Biochemist: The target is a UPF0033 domain-containing protein from Bacillota. Its sequence is: MAVVDLDTLGLTCPFPLIKVQKKMAELSAGDVLRVETDCISATENIPNWAQKMQYPCQVKKIGSGRWEITVTKK

The starting binder is an antibody Fv: VH: QVQLQESGPGLVKPSETLSLTCTVSGFDISDLRLHWVRQAPGKGLEWLGVIYAGGKTHYNTPFTSRLTISVDTSKNQFSLKLSSVTAADTAVYYCARSVSSALAHWGQGTLVTVSS VL: EIVLTQSPDFQSVTPKEKVTITCRASQSVESALHWYQQKPDQSPKLLIKHADELQSGIPSRFSGSGSGTDFTLTINSLEAEDAATYYCQQSDFNPDTFGQGTKLEIK

Backbone model:
Amino acid sequence: MAVVDLDTLGLTCPFPLIKVQKKMAELSAGDVLRVETDCISATENIPNWAQKMQYPCQVKKIGSGRWEITVTKK
Amino acid sequence: QVQLQESGPGLVKPSETLSLTCTVSGFDISDLRLHWVRQAPGKGLEWLGVIYAGGKTHYNTPFTSRLTISVDTSKNQFSLKLSSVTAADTAVYYCARSVSSALAHWGQGTLVTVSS
Amino acid sequence: EIVLTQSPDFQSVTPKEKVTITCRASQSVESALHWYQQKPDQSPKLLIKHADELQSGIPSRFSGSGSGTDFTLTINSLEAEDAATYYCQQSDFNPDTFGQGTKLEIK
């Protein structure tokens, strides 16, 4: 199990989700992707995608206009 | 594991350009958010600037006219150039990588002395 | 620019005692406040991120609390190796800023 960090700051939607999808394809089951974003739409789009993939996902606000999203690959 | 190491000349003459390189190992630099921080002898930490994944930069206000942070992805390095230095720029310079905006990984630091 | 004011600037402390260091921000930084330890001739080391999230490998005697403008770093039962300078740092507003530091010494 590895924790992989992905920085999507400054990217507008849909690019945070696109980067998440590409990075998750490279990960093994049990790995965790930890995403930082300043795009509020990503706080819905990434969890929605994760739910469809049955990947556990959490969103945490970490500052003004800043969120940390964790996605666990199954 | 991410490792960062600063390199560059330890002595720079006044009015010249201070130039430092940070070499990153263990990760592809294009995926990282990278910072320069300095510490004058006996003083506190001073944030200089950041380069984001994708190449955008933000500099601390006093340095906007003198500071350039850039990246060379082929060498997995990023650099600092500070022009028109004076004795006030004498400090230990650190490169650092942020994770979720906290400075999680630091280089060992390199002392740069500005002196005739 | 956000000014971070730490208290105290310096404290001499007996081992095994509880130590509290405060950081006050000139305006709210929500939870974007981080704590670092720096020993002489060493790089800073991240202890706590986002006010209260203890980093892997940091002893559980360290803890953080607060939000908005008032933040606290606590060392529960001080050890000799905890003698260092401690800095808070905010990342909610550009430019990032550091507190002036708190130097902690062992009696």

Where does it sit on the target?

Structural biologist: The site spans target residues D5 to L11, a strand running into a loop, along with helical K19 and K23, strand residues R34 and E36, and much of the stretch from K60 to E68. All structures and binding outcomes here are computed, not measured. Numbering is sequential along each chain, and binder residues always carry VH or VL.

Biochemist: What happens with VH G54N and VL S91D together?

Structural biologist: The modelled interaction gets stronger, and this design becomes the incumbent, the one we build on. Neither original residue has a steady contact. Now VH N54 in CDR-H2 hydrogen-bonds to the target's G10 backbone, while VL D91 in CDR-L3 makes a salt bridge and a backbone hydrogen bond with R66. CDR-H1 also gains contacts with L6, D7 and K19. Neither change can take sole credit.

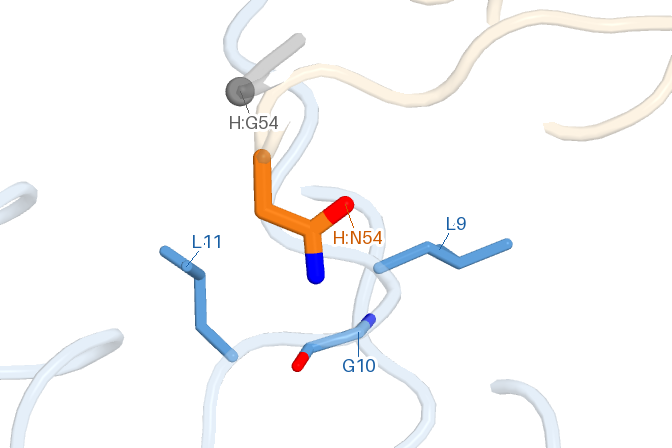
VH G54N beside target L9, G10 and L11, with the old residue gray, the new one orange and the target blue. The close-ups each come from a single predicted structure, whose polar contacts are dashed; the discussion ignores those that don't recur across predictions.

Biochemist: What about lengthening that acid, with VL D91E?

Structural biologist: It is a far poorer predicted binder, with no reliable placement on the target. Glutamate keeps the charge, so its extra length may fit badly against target R66.

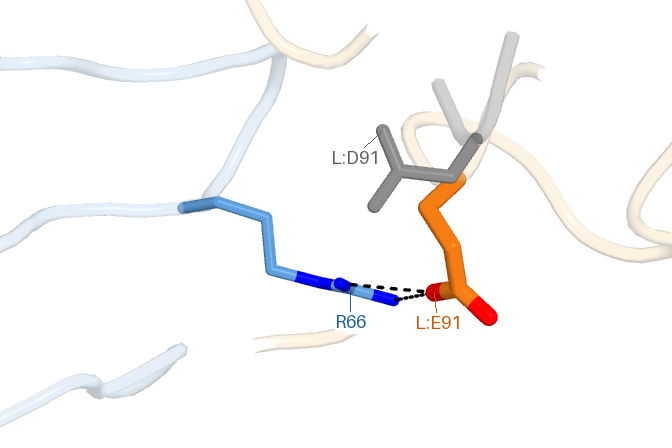
VL D91E beside target R66.

Biochemist: And VL H50W, in CDR-L2?

Structural biologist: The modelled interaction gets much weaker. The histidine rests against target I62, whereas tryptophan leaves the docking uncertain. Its larger ring probably lacks room.

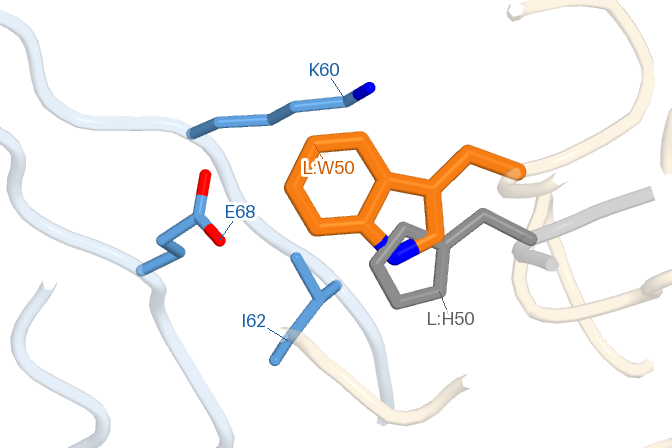
VL H50W with target K60, I62 and E68.

Biochemist: How does VH D31L, in CDR-H1, fare?

Structural biologist: It gives a poorer predicted binder. The aspartate forms salt bridges with target K19 and K23, lies against L6 and shares a backbone hydrogen bond with D7. Leucine cannot pair with the lysines and keeps none of these contacts.

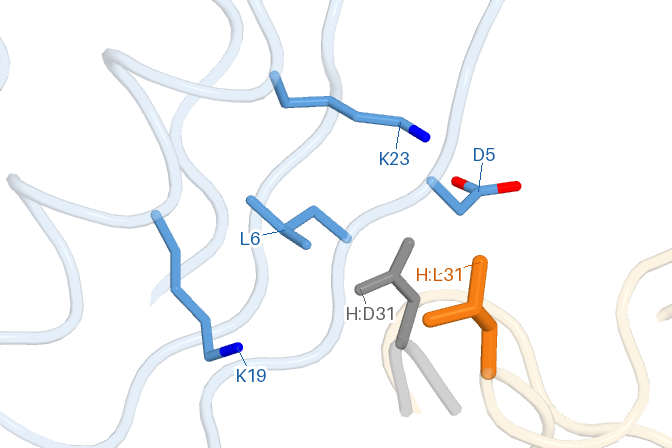
VH D31L with target L6, K19 and K23.

Biochemist: And next door, VH L32S?

Structural biologist: That is a far better predicted binder, and the new incumbent. Both side chains only graze target D7, so direct contact doesn't explain it. However, VH D28 gains a salt bridge with K23, suggesting that serine lets CDR-H1 settle more favorably against the helix.

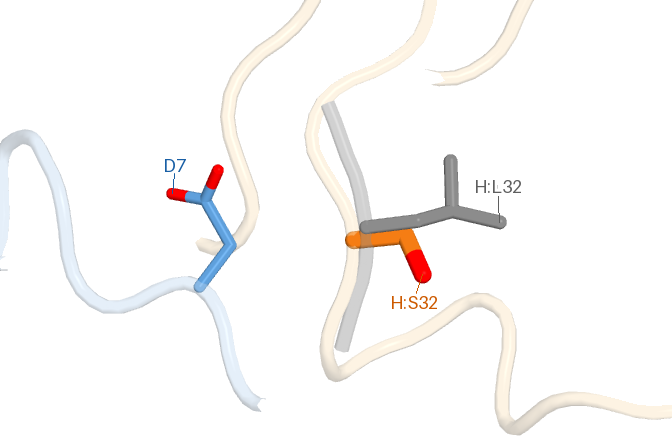
VH L32S beside target D7.

Biochemist: What does VL D91E do on this background?

Structural biologist: The modelled interaction gets weaker. Glutamate retains the backbone hydrogen bond to target R66 but loses the salt bridge, and VL E30 and VL D92 lose hydrogen bonds to S64. The shorter acid seems to fit this corner better.

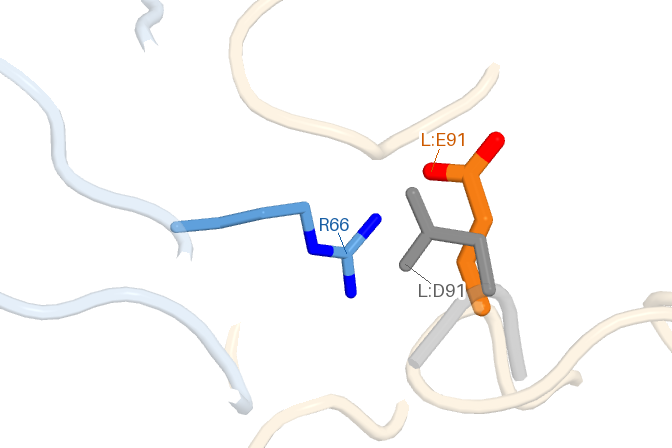
VL D91E next to target R66.

Biochemist: Suppose the design carries VH R33H/R97S?

Structural biologist: It is a much poorer predicted binder, without a dependable complex. In the incumbent, VH R33 in CDR-H1 forms salt bridges with target D7 and E36 and lies against L9, while VH R97 in CDR-H3 just brushes D5. Losing those bridges is a plausible cause, though the changes aren't separated.

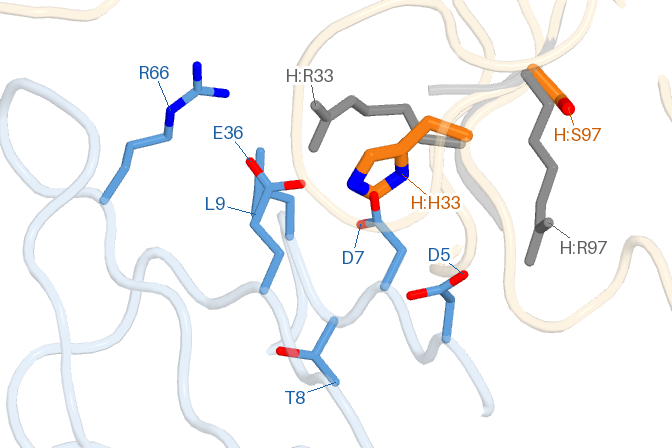
VH R33H/R97S laid onto the earlier design's pose, near target D5, D7, L9 and E36.

Biochemist: How about VH S32M with VL S31F?

Structural biologist: The modelled interaction weakens. Methionine still only skims target D7. In CDR-L1, the serine lightly touches K61, I62 and G63, and phenylalanine only I62. VH N54 also loses its packing against L11. These small shifts don't reveal which change is responsible.

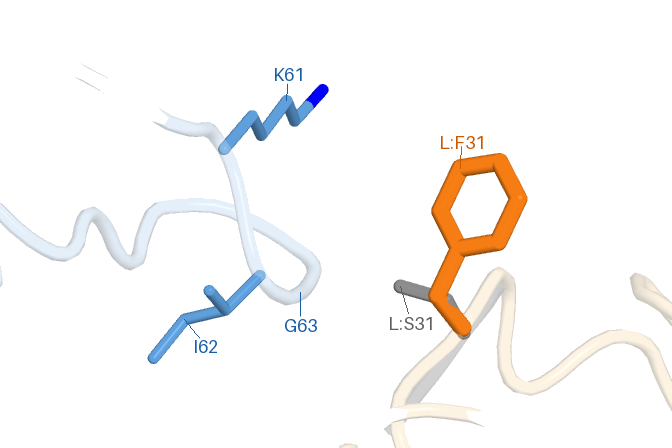
VL S31F with target K61, I62 and G63.

Biochemist: And VH R33I alone?

Structural biologist: A far poorer predicted binder results, with no trustworthy docking. Isoleucine is hydrophobic but has neither the reach nor the charge to bridge target D7 and E36, which suggests the arginine is an anchor.

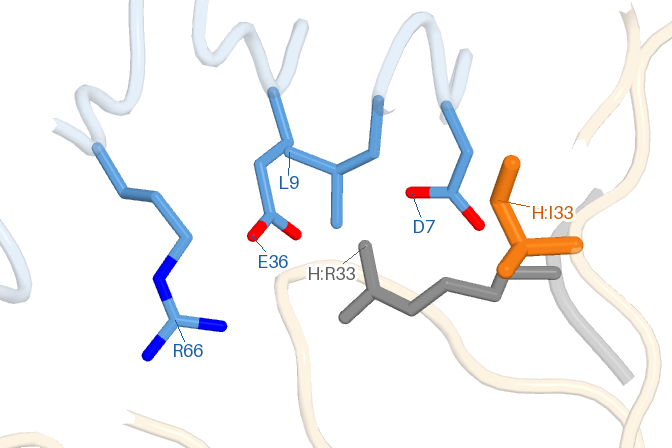
VH R33I with target D7, L9, E36 and R66.

Biochemist: What comes of VH D31E with VL D91S?

Structural biologist: The modelled interaction gets weaker. VH E31 keeps the bridge to target K23 but not K19, and VH D28 loses its own to K23. VL S91 gives up both bonds to R66. Either change could account for the decline.

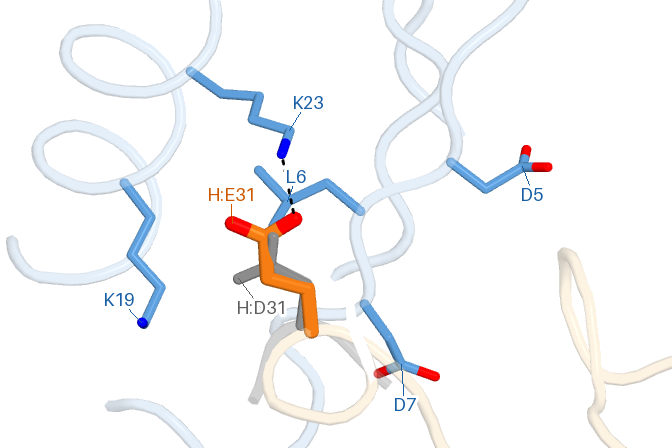
VH D31E with target L6, D7, K19 and K23.

Biochemist: And VH A53V, in CDR-H2?

Structural biologist: This is a better predicted binder and becomes the incumbent. Alanine hardly reaches target D7 and K19, whereas valine nestles against D7, T8 and L11. Filling that space apparently outweighs VH N54 losing its contact with L11.

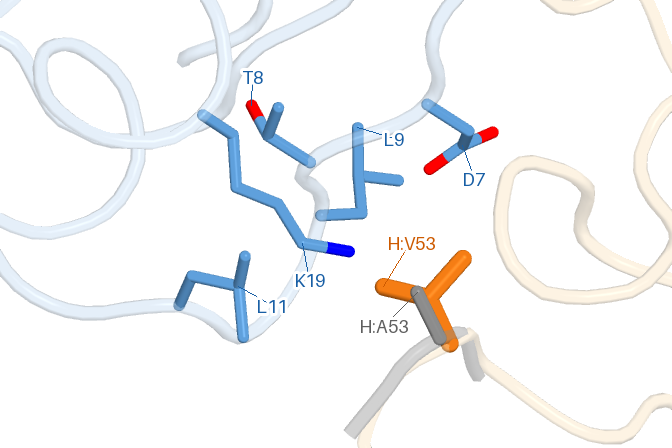
VH A53V with target D7, T8, L11 and K19.

Biochemist: What if VH D31E is paired with VL S31D?

Structural biologist: The pair makes a poorer predicted binder. Again the bridges from VH position 31 to target K19 and from VH D28 to K23 disappear, hinting that glutamate suits these lysines less well. VL D31 finds no steady partner and may also contribute. A new bridge from VL D92 to R66 doesn't compensate.

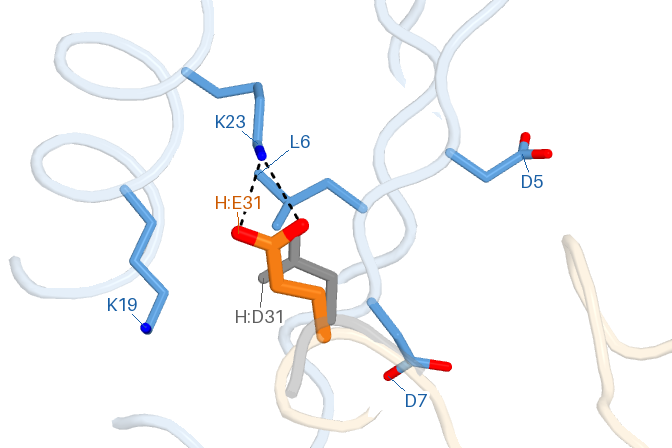
VH D31E near target L6, D7, K19 and K23.

Biochemist: What about removing a side chain, with VL H50G?

Structural biologist: The modelled interaction is about the same, so the incumbent stays. The contact with target I62 vanishes at no clear cost. Given the tryptophan result, excess bulk seems to matter more here than the histidine's packing.

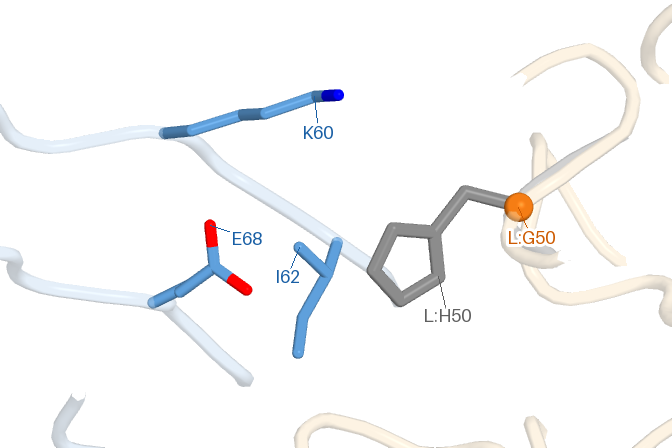
VL H50G with target K60, I62 and E68.

Biochemist: How does VH D31T/R33F do?

Structural biologist: The modelled interaction becomes far weaker, and no convincing complex emerges. Neutral side chains replace the charges that pair with target K19 and K23 and with D7 and E36. Both losses probably hurt.

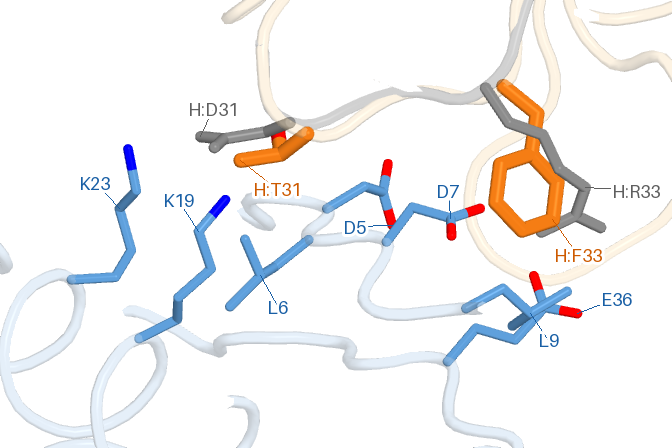
VH D31T/R33F laid onto the earlier design's pose, near target D7, K19, K23 and E36.

Biochemist: And VH D31Y/V99K?

Structural biologist: It is a much poorer predicted binder. Tyrosine lies against target L6 and K23 but forms no salt bridges. In CDR-H3, lysine keeps valine's contact with D5 but brings positive charge near R34. The bridges from VH D28 to K23 and from VL K49 to E68 also go.

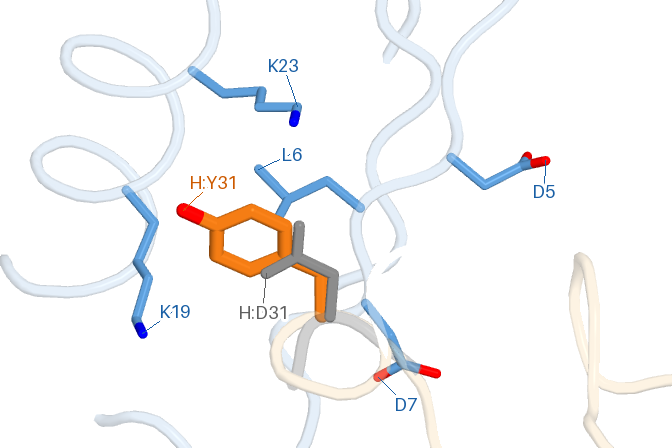
VH D31Y with target L6, D7, K19 and K23.

Biochemist: What does reversing a charge do, with VH D31K?

Structural biologist: The modelled interaction gets much weaker. Lysine loses the aspartate's bridges and merely grazes target D7, probably because K19 and K23 repel it. VH D28, VH R33 and VH V53 lose contacts too.

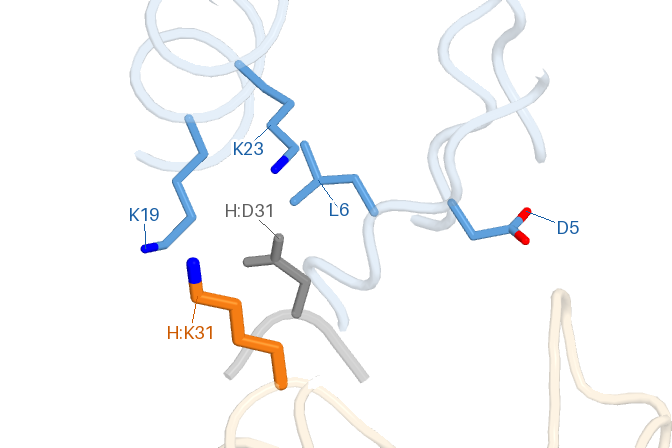
VH D31K with target L6, K19 and K23.

Biochemist: And VH D31Y by itself?

Structural biologist: That is a poorer predicted binder. The contact with target L6 and the backbone bond to D7 survive, but leaning on K23 apparently cannot replace the lost salt bridges. The drop is smaller than with VH D31Y/V99K, implying that VH V99K adds its own penalty there.

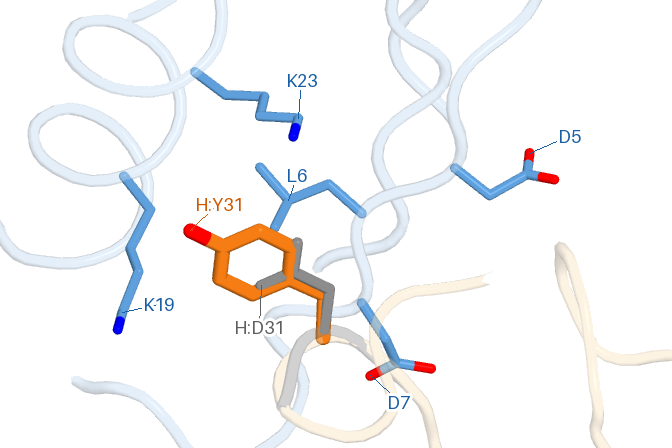
VH D31Y near target L6, D7, K19 and K23.

Biochemist: What happens with VH V53Y?

Structural biologist: The modelled interaction weakens greatly. Tyrosine touches target L11 but loses valine's packing against D7 and T8, and VH N54 loses its hydrogen bond to G10. The ring is probably too large for the space.

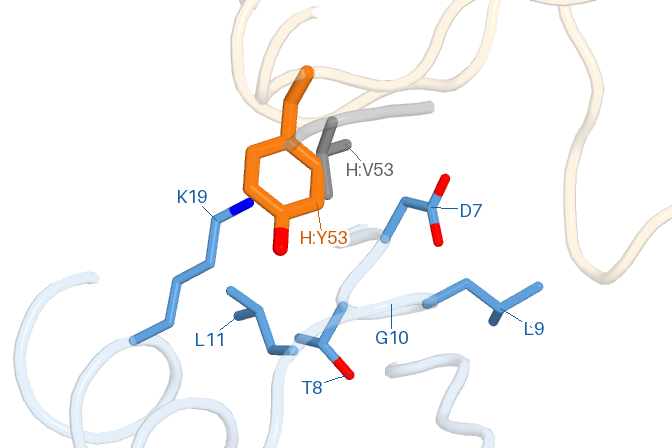
VH V53Y with target D7, T8, G10 and L11.

Biochemist: Which design ranks highest overall?

Structural biologist: The one carrying VH L32S/A53V/G54N and VL S91D. It is a far better predicted binder than the start, with a confidently modelled interface. Its sequence is: VH: QVQLQESGPGLVKPSETLSLTCTVSGFDISDSRLHWVRQAPGKGLEWLGVIYVNGKTHYNTPFTSRLTISVDTSKNQFSLKLSSVTAADTAVYYCARSVSSALAHWGQGTLVTVSS VL: EIVLTQSPDFQSVTPKEKVTITCRASQSVESALHWYQQKPDQSPKLLIKHADELQSGIPSRFSGSGSGTDFTLTINSLEAEDAATYYCQQDDFNPDTFGQGTKLEIK

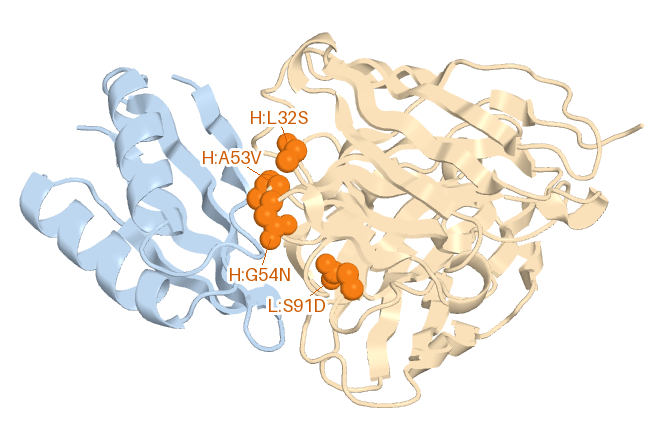
The whole final complex, with the target pale blue, the binder pale orange and side chains that differ from the start as orange spheres.

Biochemist: So what does this target want from a binder?

Structural biologist: The predictions favor complementary charges with the appropriate reach: aspartate at VH 31 for target K19 and K23, supported by VH D28, arginine at VH 33 for D7 and E36, and aspartate at VL 91 for R66. They also favor serine at VH 32, probably for loop shape, and the moderate bulk of valine at VH 53. Asparagine at VH 54 adds a hydrogen bond to the target backbone, though its benefit is never isolated.

Around these, VL E30, VL E53 and framework VL K49 pair with target K61, K60 and E68 respectively, and VL D92 hydrogen-bonds to S64, but no design varies them.

The predictions disfavor removing or reversing the charge at VH 31, replacing VH R33, lengthening the acid at VL 91 and probably at VH 31, and putting large aromatic rings at VH 53 or VL 50. A positive charge at VH 99, close to target R34, also looks unfavorable.